Mutations in a minibinder directed at an archaeal DUF424 domain-containing protein

The site on this archaeal DUF424 domain-containing protein posed a problem of mixed chemistry. Its strands displayed leucine and methionine side chains beside histidine, arginine and aspartate, so a binder had to cover nonpolar surface while accommodating polar groups that are costly to remove from water.

Target sequence: MDEEPEGRIYMKVHRRGGDILLAACDEDIIDKRFREGIFRLHVKRDFYGGDLVAEDVFIRMLQQCTMANLSGKFVVELAIKEGYILEENVLYVEGVPHAQLLKL

Starting binder, 80 residues: MTRLEELLEKDPELREIAKDLPELARRFEEAVEKGEPAEVVKDLAFEMMRGFRELSKVIYKKYGPDGLPPSMQEALGIIF

The two are predicted to dock like this:
Amino acid sequence: MDEEPEGRIYMKVHRRGGDILLAACDEDIIDKRFREGIFRLHVKRDFYGGDLVAEDVFIRMLQQCTMANLSGKFVVELAIKEGYILEENVLYVEGVPHAQLLKL
Amino acid sequence: MTRLEELLEKDPELREIAKDLPELARRFEEAVEKGEPAEVVKDLAFEMMRGFRELSKVIYKKYGPDGLPPSMQEALGIIF
């Protein structure tokens, strides 16, 4: 039997009323803090740290969410590839990409 | 000066919509730094993101997609 796709993305879904906030980050940056100038990025496990999921699960939730906070090269590149994030809208903190999606 | 800052200087409606966003962003950053409960952080995140979404909707309606700021983080100076 082929290997199941390994989960490499921490993902947590937060719901409030009609909004679905997807918090997702690369596995290797959970719990880390980054700072550059006035920008501070804390990849807080309580906010990002649901289950480790595979790419297809993340992409499905990216399709369904109304808003998202995405941190890390892997998740941000996937969101760009899928057409949700423009590369020029990505912010880098200590070289870590971060992007926010707001579906209008 | 950012595009958002330019629009805010020129458009009183946008200033009114955006008036509480800097304080919400600051309060959110404070909650994260102090390790406040996840539920508090979640509520602040929704308030901040809903506010920025409302601002973005009005900007889009009045000025089109080219009027949208590149990111909320650059517009507010706060990263989530």
């Amino acid at each position: 039997m082929d290997e199941e796709p390994e989960g490499r993305i921490y993902m947590k879904v937060h719901r409030r009323g009609g909004d679905i906030l997807l918090a997702a980050c690369d596995e290797d940056i959970i719990d880390k803090r980054f700072r550059e100038g006035i920008f501070r990025l804390h990849v807080k496990r309580d906010f990002y740290g649901g289950d480790l999921v595979a790419e297809d699960v993340f992409i499905r939730m990216l399709q369904q969410c109304t808003m998202a906070n995405l941190s890390g090269k892997f998740v941000v590149e996937l969101a760009i590839k899928e057409g949700y994030i423009l590369e020029e809208n990505v912010l880098y903190v200590e070289g870590v990409p971060h992007a926010q999606l707001l579906k209008l | 000066m950012t595009r958002l800052e330019e629009l805010l200087e020129k458009d009183p409606e946008l200033r009114e919509i955006a008036k509480d966003l800097p304080e919400l962003a600051r309060r959110f950053e404070e909650a994260v730094e102090k390790g406040e409960p996840a539920e508090v952080v979640k509520d602040l995140a929704f308030e901040m993101m809903r506010g920025f979404r409302e601002l973005s909707k009005v900007i889009y309606k009045k000025y089109g997609p080219d009027g949208l700021p590149p990111s909320m983080q650059e517009a507010l100076g706060i990263i989530f």

All structures were predicted by computation, and all outcomes were calculated from their interfaces rather than measured. The starting binder met the target mainly through its third helix and its C-terminal region. Each mutant was made from, and compared with, the best design so far, termed the incumbent.

The first mutant, R50E, reversed a charge in helix 3. Binder Arg50 had formed a salt bridge with target Asp19 and lain against target Arg16, hydrogen bonding to its backbone. The predicted outcome was a loss of affinity. Glu50 kept none of these interactions and sat near Asp19, which probably repelled it, while binder Met49 lost contact with target Leu21.

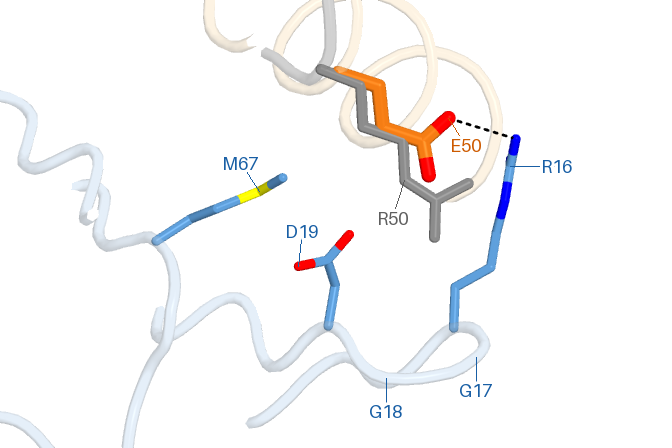
R50E, with the old side chain in gray, the new one in orange, and target residues including Arg16, Asp19 and Met67 in blue. Each close-up shows one of several predicted models, with close polar atoms joined by dashes; the description keeps to bonds found in a majority of the models.

F46V/Q73N/I78T altered helix 3, helix 4 and the terminal loop. Binder Phe46 had covered target His14, Arg15, Arg16, Asp19, Leu21 and Met67; Gln73 had hydrogen bonded to target His98 and touched Gln100; Ile78 had grazed target Phe39. The mutations had essentially no effect on predicted binding and were not kept. Val46 reached only Arg16 and Leu21, and Asn73 rested on target Leu91 and Gln100. A new salt bridge from binder Glu47 to Arg16 may have offset the lost contacts.

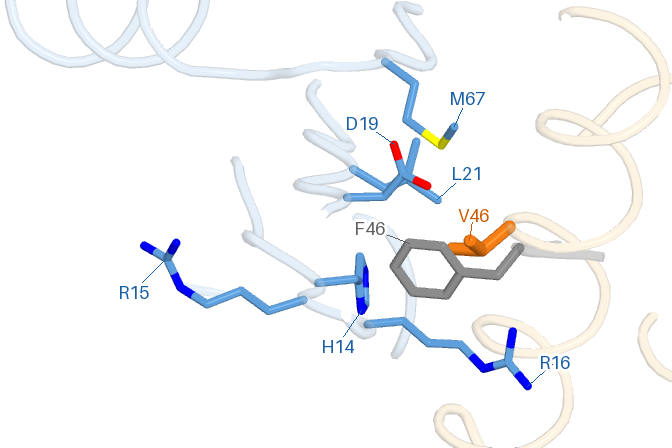
F46V beside target His14, Arg16, Leu21 and Met67.

K42Q/D43L/F46D replaced the same phenylalanine along with binder Lys42, which had leaned on target His14, and Asp43, which had brushed target Arg16. With these introduced, computed affinity fell sharply, and the binder could not be placed reliably. Burying a carboxylate near target Leu21 and Asp19 was a plausible cause, although it was not tested alone.

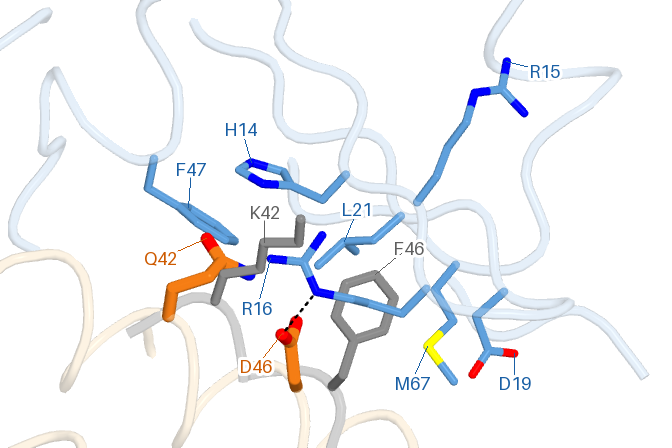
F46D and K42Q with target His14, Asp19, Leu21 and Phe47.

E33S/D43S/E47Q removed three acidic groups from the binder. Glu33, in helix 2, had paired with target Arg33, whereas Asp43 had scarcely reached the target and Glu47 had no consistent partner. Relative to the incumbent, the modelled association was greatly weakened, and no dependable binding geometry emerged. Negative charge may have helped the binder complement the target's arginines.

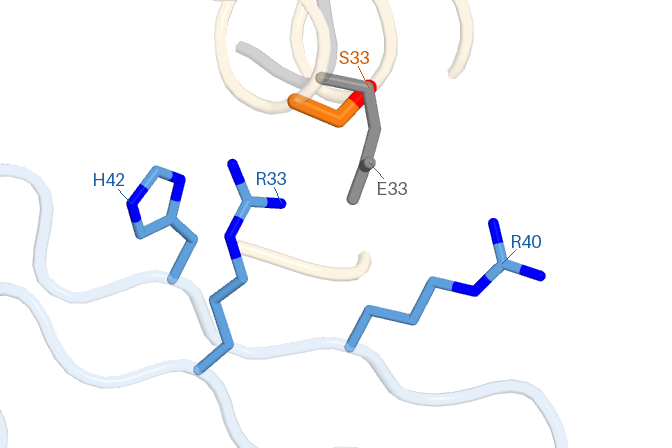
E33S, laid onto the earlier design's pose, with target Arg33, Arg40 and His42.

F46M/S56Y exchanged the binder's Phe46 ring for a flexible chain and enlarged Ser56, which had touched target Leu104 from farther along helix 3. Once both were in the sequence, expected affinity was lower. Met46 retained the ring's partners except target Met67, and Tyr56 lay on target Leu102 instead. Because valine had been tolerated at position 46 in another combination, the bulky tyrosine may have contributed to the loss.

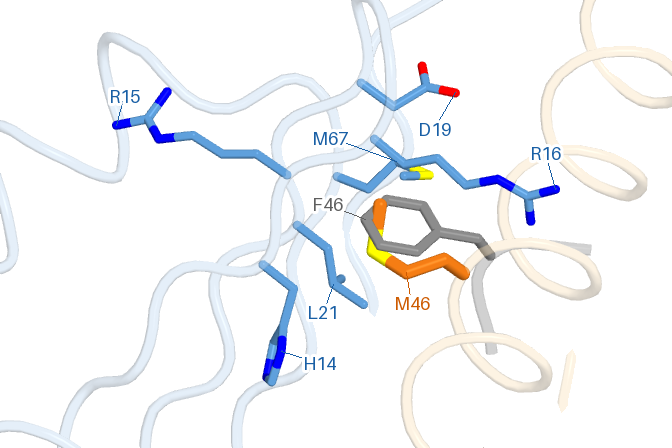
F46M among target His14, Arg16, Leu21 and Met67.

R50K/F80V changed binder Arg50, the partner of target Arg16 and Asp19, and the terminal Phe80, which had contacted target Phe47 and Asn69 and made a backbone hydrogen bond to Tyr48. Against the incumbent, predicted binding was far weaker, with no trustworthy model of the complex. Loss of either the guanidinium group or the aromatic ring could have been responsible.

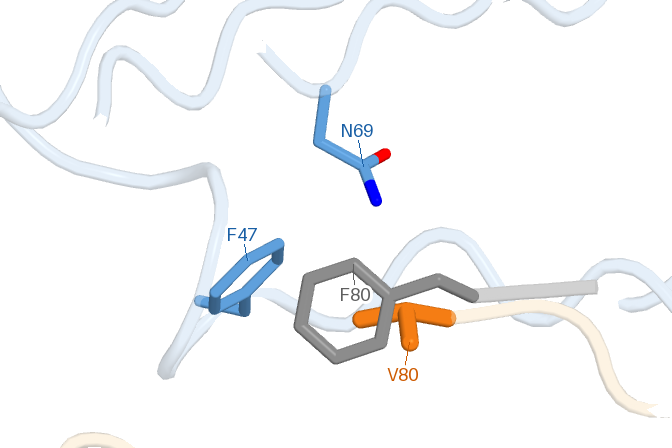
F80V with target Phe47 and Asn69.

M49I/I79L/F80Y made three conservative substitutions. Binder Met49 had extended from helix 3 across target Leu21, Met67, Asn69, Gln100 and Leu102, while Ile79, next to Phe80, had met target Phe39, Arg40, Leu41, Leu91 and His98. The prediction was a large loss of affinity, and the binder's placement became uncertain. A branched isoleucine may have fitted poorly where methionine had stretched out, but the loop mutations could not be excluded.

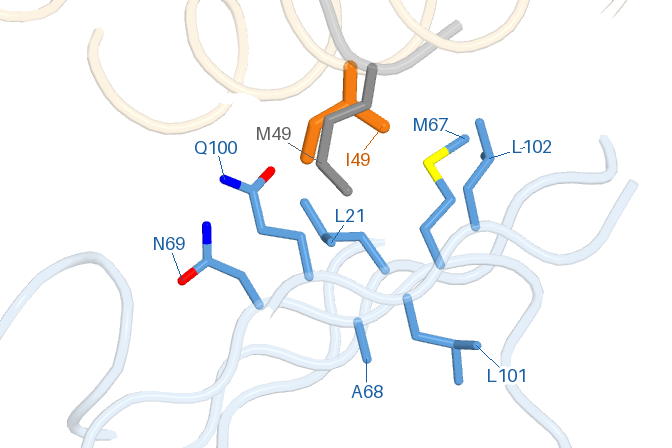
M49I with target Leu21, Met67, Asn69, Gln100 and Leu102.

F46E/S56I revisited binder Phe46, over the patch around target Leu21, and Ser56, beside target Leu104. The pair severely weakened computed binding and yielded no reliable complex. Like the mutant containing Asp46, it suggested that an acid was poorly suited to a partly nonpolar patch bordered by target Asp19. The starting design remained the incumbent.

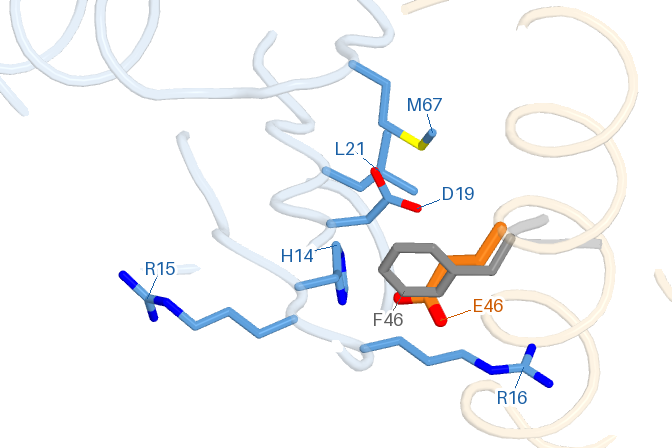
F46E, laid onto the earlier design's pose, with target Arg16, Asp19, Leu21 and Met67.

A45I/I79F enlarged binder Ala45, which had faced target Phe47 from helix 3, and Ile79, which had lain by target Phe39 and Leu91. With both introduced, predicted affinity rose, and this mutant became the incumbent. Ile45 still contacted Phe47, while Phe79 additionally reached target Val93 and formed a main-chain hydrogen bond with target Arg40. Fuller nonpolar packing probably helped, although the two contributions were not separated.

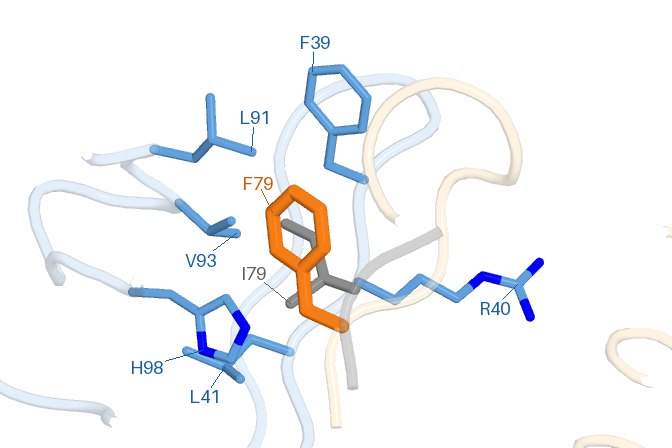
I79F with target Phe39, Arg40, Leu91, Val93 and His98.

E39D/D43E/I45V adjusted three helix 3 side chains by one carbon each. In the incumbent, Glu39 had no persistent target contact, Asp43 formed a salt bridge with target Arg16, and Ile45 touched target Phe47. The combination weakened the modelled association. Glu43 and Val45 kept those partners, but binder Met49 parted from target Gln100 and binder Glu74 from target Leu91. Other contacts formed along helix 4, so the cause was unclear.

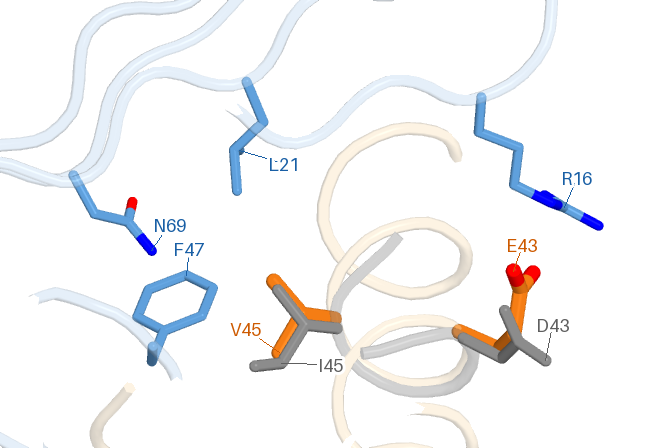
I45V and D43E with target Arg16, Leu21, Phe47 and Asn69.

E39W placed a large aromatic group at binder position 39, where glutamate had no regular target partner. With tryptophan in the sequence, expected affinity was much lower. Trp39 likewise made no lasting contact, and binder Glu47 and Arg53 even gained interactions with target Arg16 and Leu104, respectively. The contacts did not explain this result.

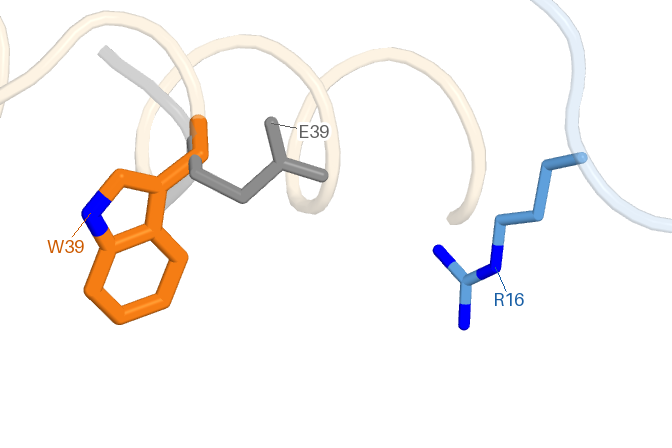
E39W with target Arg16.

I45F/R50V replaced binder Ile45, which had rested on target Phe47, and Arg50, which had bonded to target Arg16 and Asp19. Compared with the incumbent, computed binding was far weaker. Phe45 contacted target Leu21 instead, Val50 hardly reached Asp19, and binder Met49 lost target Leu21, Asn69 and Gln100. The new ring appeared to have crowded out the methionine.

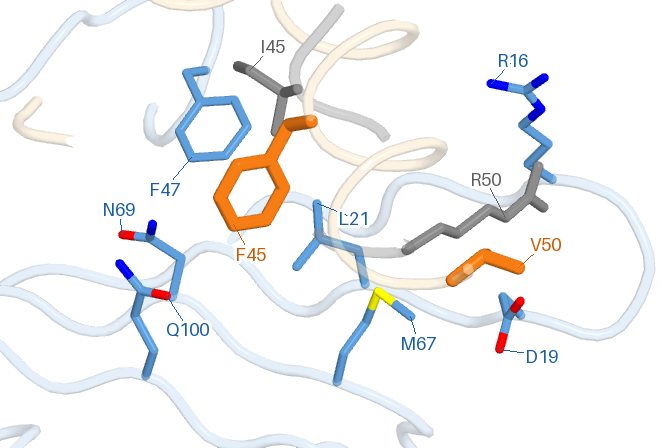
R50V and I45F with target Arg16, Asp19, Leu21 and Phe47.

I45F alone changed the binder's contact with target Phe47 while retaining Arg50. The predicted outcome was again a large loss of affinity. Phe45 moved onto target Leu21, and binder Met49 lost the same partners as before. The phenylalanine was therefore sufficient for the loss, probably because position 45 had room for isoleucine but not for an aromatic ring.

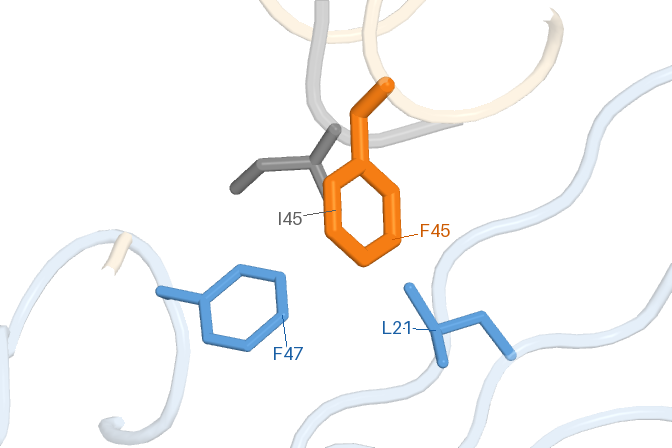
I45F with target Leu21 and Phe47.

F28Y/V32K/K42N spanned helices 2 and 3. Binder Phe28 had made no sustained target contact, Val32 had touched target Lys44, and Lys42 had touched target His14. The mutations improved predicted binding and joined A45I/I79F in the incumbent. Asn42 kept His14, added target Phe47 and hydrogen bonded to the backbone of target Asp46. Since neither Tyr28 nor Lys32 steadily engaged the target, the short amide was the likeliest contributor, though it was not isolated.

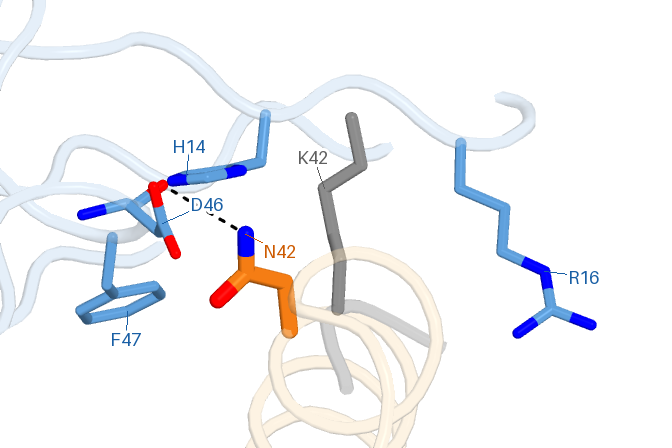
K42N with target His14, Arg16, Asp46 and Phe47.

R50Q neutralized binder Arg50, which had bonded to target Asp19 and the Arg16 backbone while lying near the positive Arg16 side chain. With glutamine introduced, computed affinity rose substantially, and the mutation was carried forward. Gln50 hydrogen bonded to Asp19 and lay against target Met67, and binder Phe52 gained target Gln100. The amide probably satisfied Asp19 while avoiding the repulsion that arginine met from Arg16 and glutamate from Asp19.

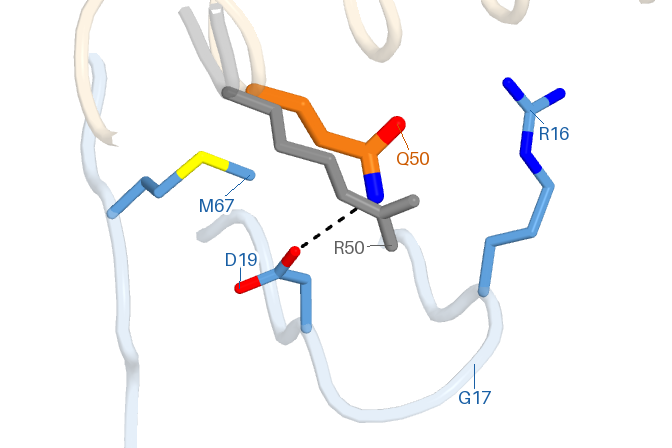
R50Q with target Arg16, Gly17, Asp19 and Met67.

D43S/F80Q replaced binder Asp43, salt bridged to target Arg16, and Phe80, which by then only skimmed target Arg40, Asn69 and Gln100. Relative to the incumbent, the pair greatly weakened the predicted association. Ser43 hydrogen bonded to Arg16, but Gln80 found no stable partner and the binder shifted. Its Asn42 lost target His14 and Asp46, and its Met49 lost Asn69. Either original residue may have helped hold the binder in register.

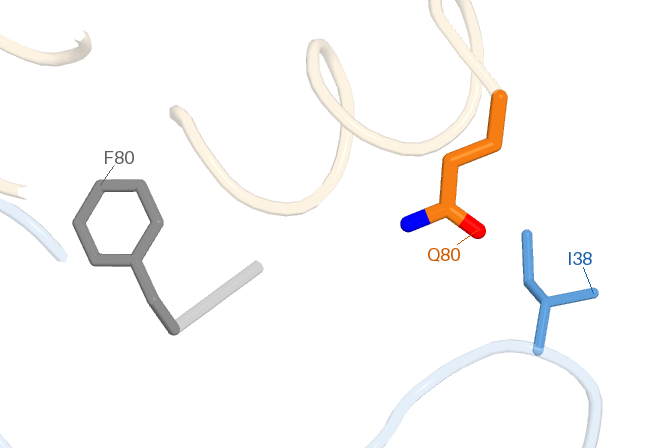
F80Q, with the old binder laid onto the new pose and target Ile38 shown.

M72F/Q73W/F80V altered helix 4 and the lightly engaged Phe80. Binder Met72 had just reached target Leu102, while Gln73 had touched target Leu91 and hydrogen bonded to His98 and Gln100. Once these mutations were present, expected affinity was lower. Phe72 contacted Leu102 and made a backbone hydrogen bond to Gln100, Trp73 bonded to target Asn69, and Val80 met target Phe47. These gains apparently did not repay the loss of the glutamine's interactions and of binder Phe52's contact with Gln100.

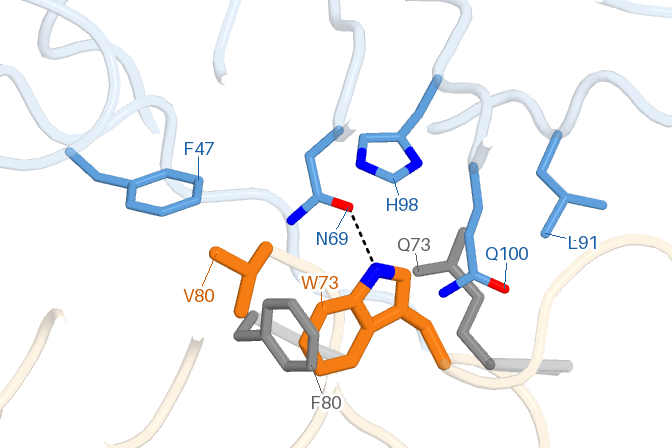
Q73W and F80V with target Phe47, Asn69, Leu91, His98 and Gln100.

The best design overall carried F28Y/V32K/K42N/A45I/R50Q/I79F and was predicted to bind far better than the start, with a confidently modelled interface.

Final sequence: MTRLEELLEKDPELREIAKDLPELARRYEEAKEKGEPAEVVNDLIFEMMQGFRELSKVIYKKYGPDGLPPSMQEALGIFF

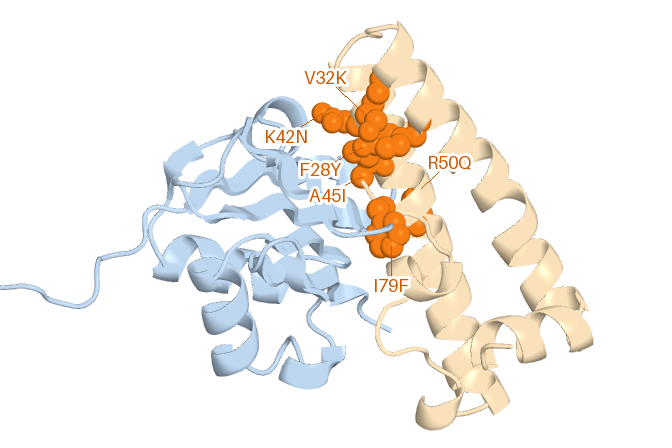
The final complex, with the target in pale blue, the binder in pale orange and side chains differing from the start as orange spheres.

Overall, the predictions favored a nonpolar core on binder helix 3, with Ile45 against target Phe47 and with Phe46 and Met49 over target Leu21 and Met67. Around it they favored neutral amides, most clearly Gln50 beside target Asp19 and, less certainly, Asn42 at the target Asp46 backbone. Binder Asp43 and Glu47 complemented target Arg16, and binder Arg53 paired with Asp19. Toward the C terminus, binder Gln73 bonded to target His98 and Gln100, and Phe79 offered a nonpolar surface to target Ile38 and Phe39.

Single mutations argued against phenylalanine at binder position 45, glutamate at 50 and tryptophan at 39. On the less direct evidence of combined mutations, the predictions also favored avoiding acids at 46 and retaining Asp43, Met49 and Phe80.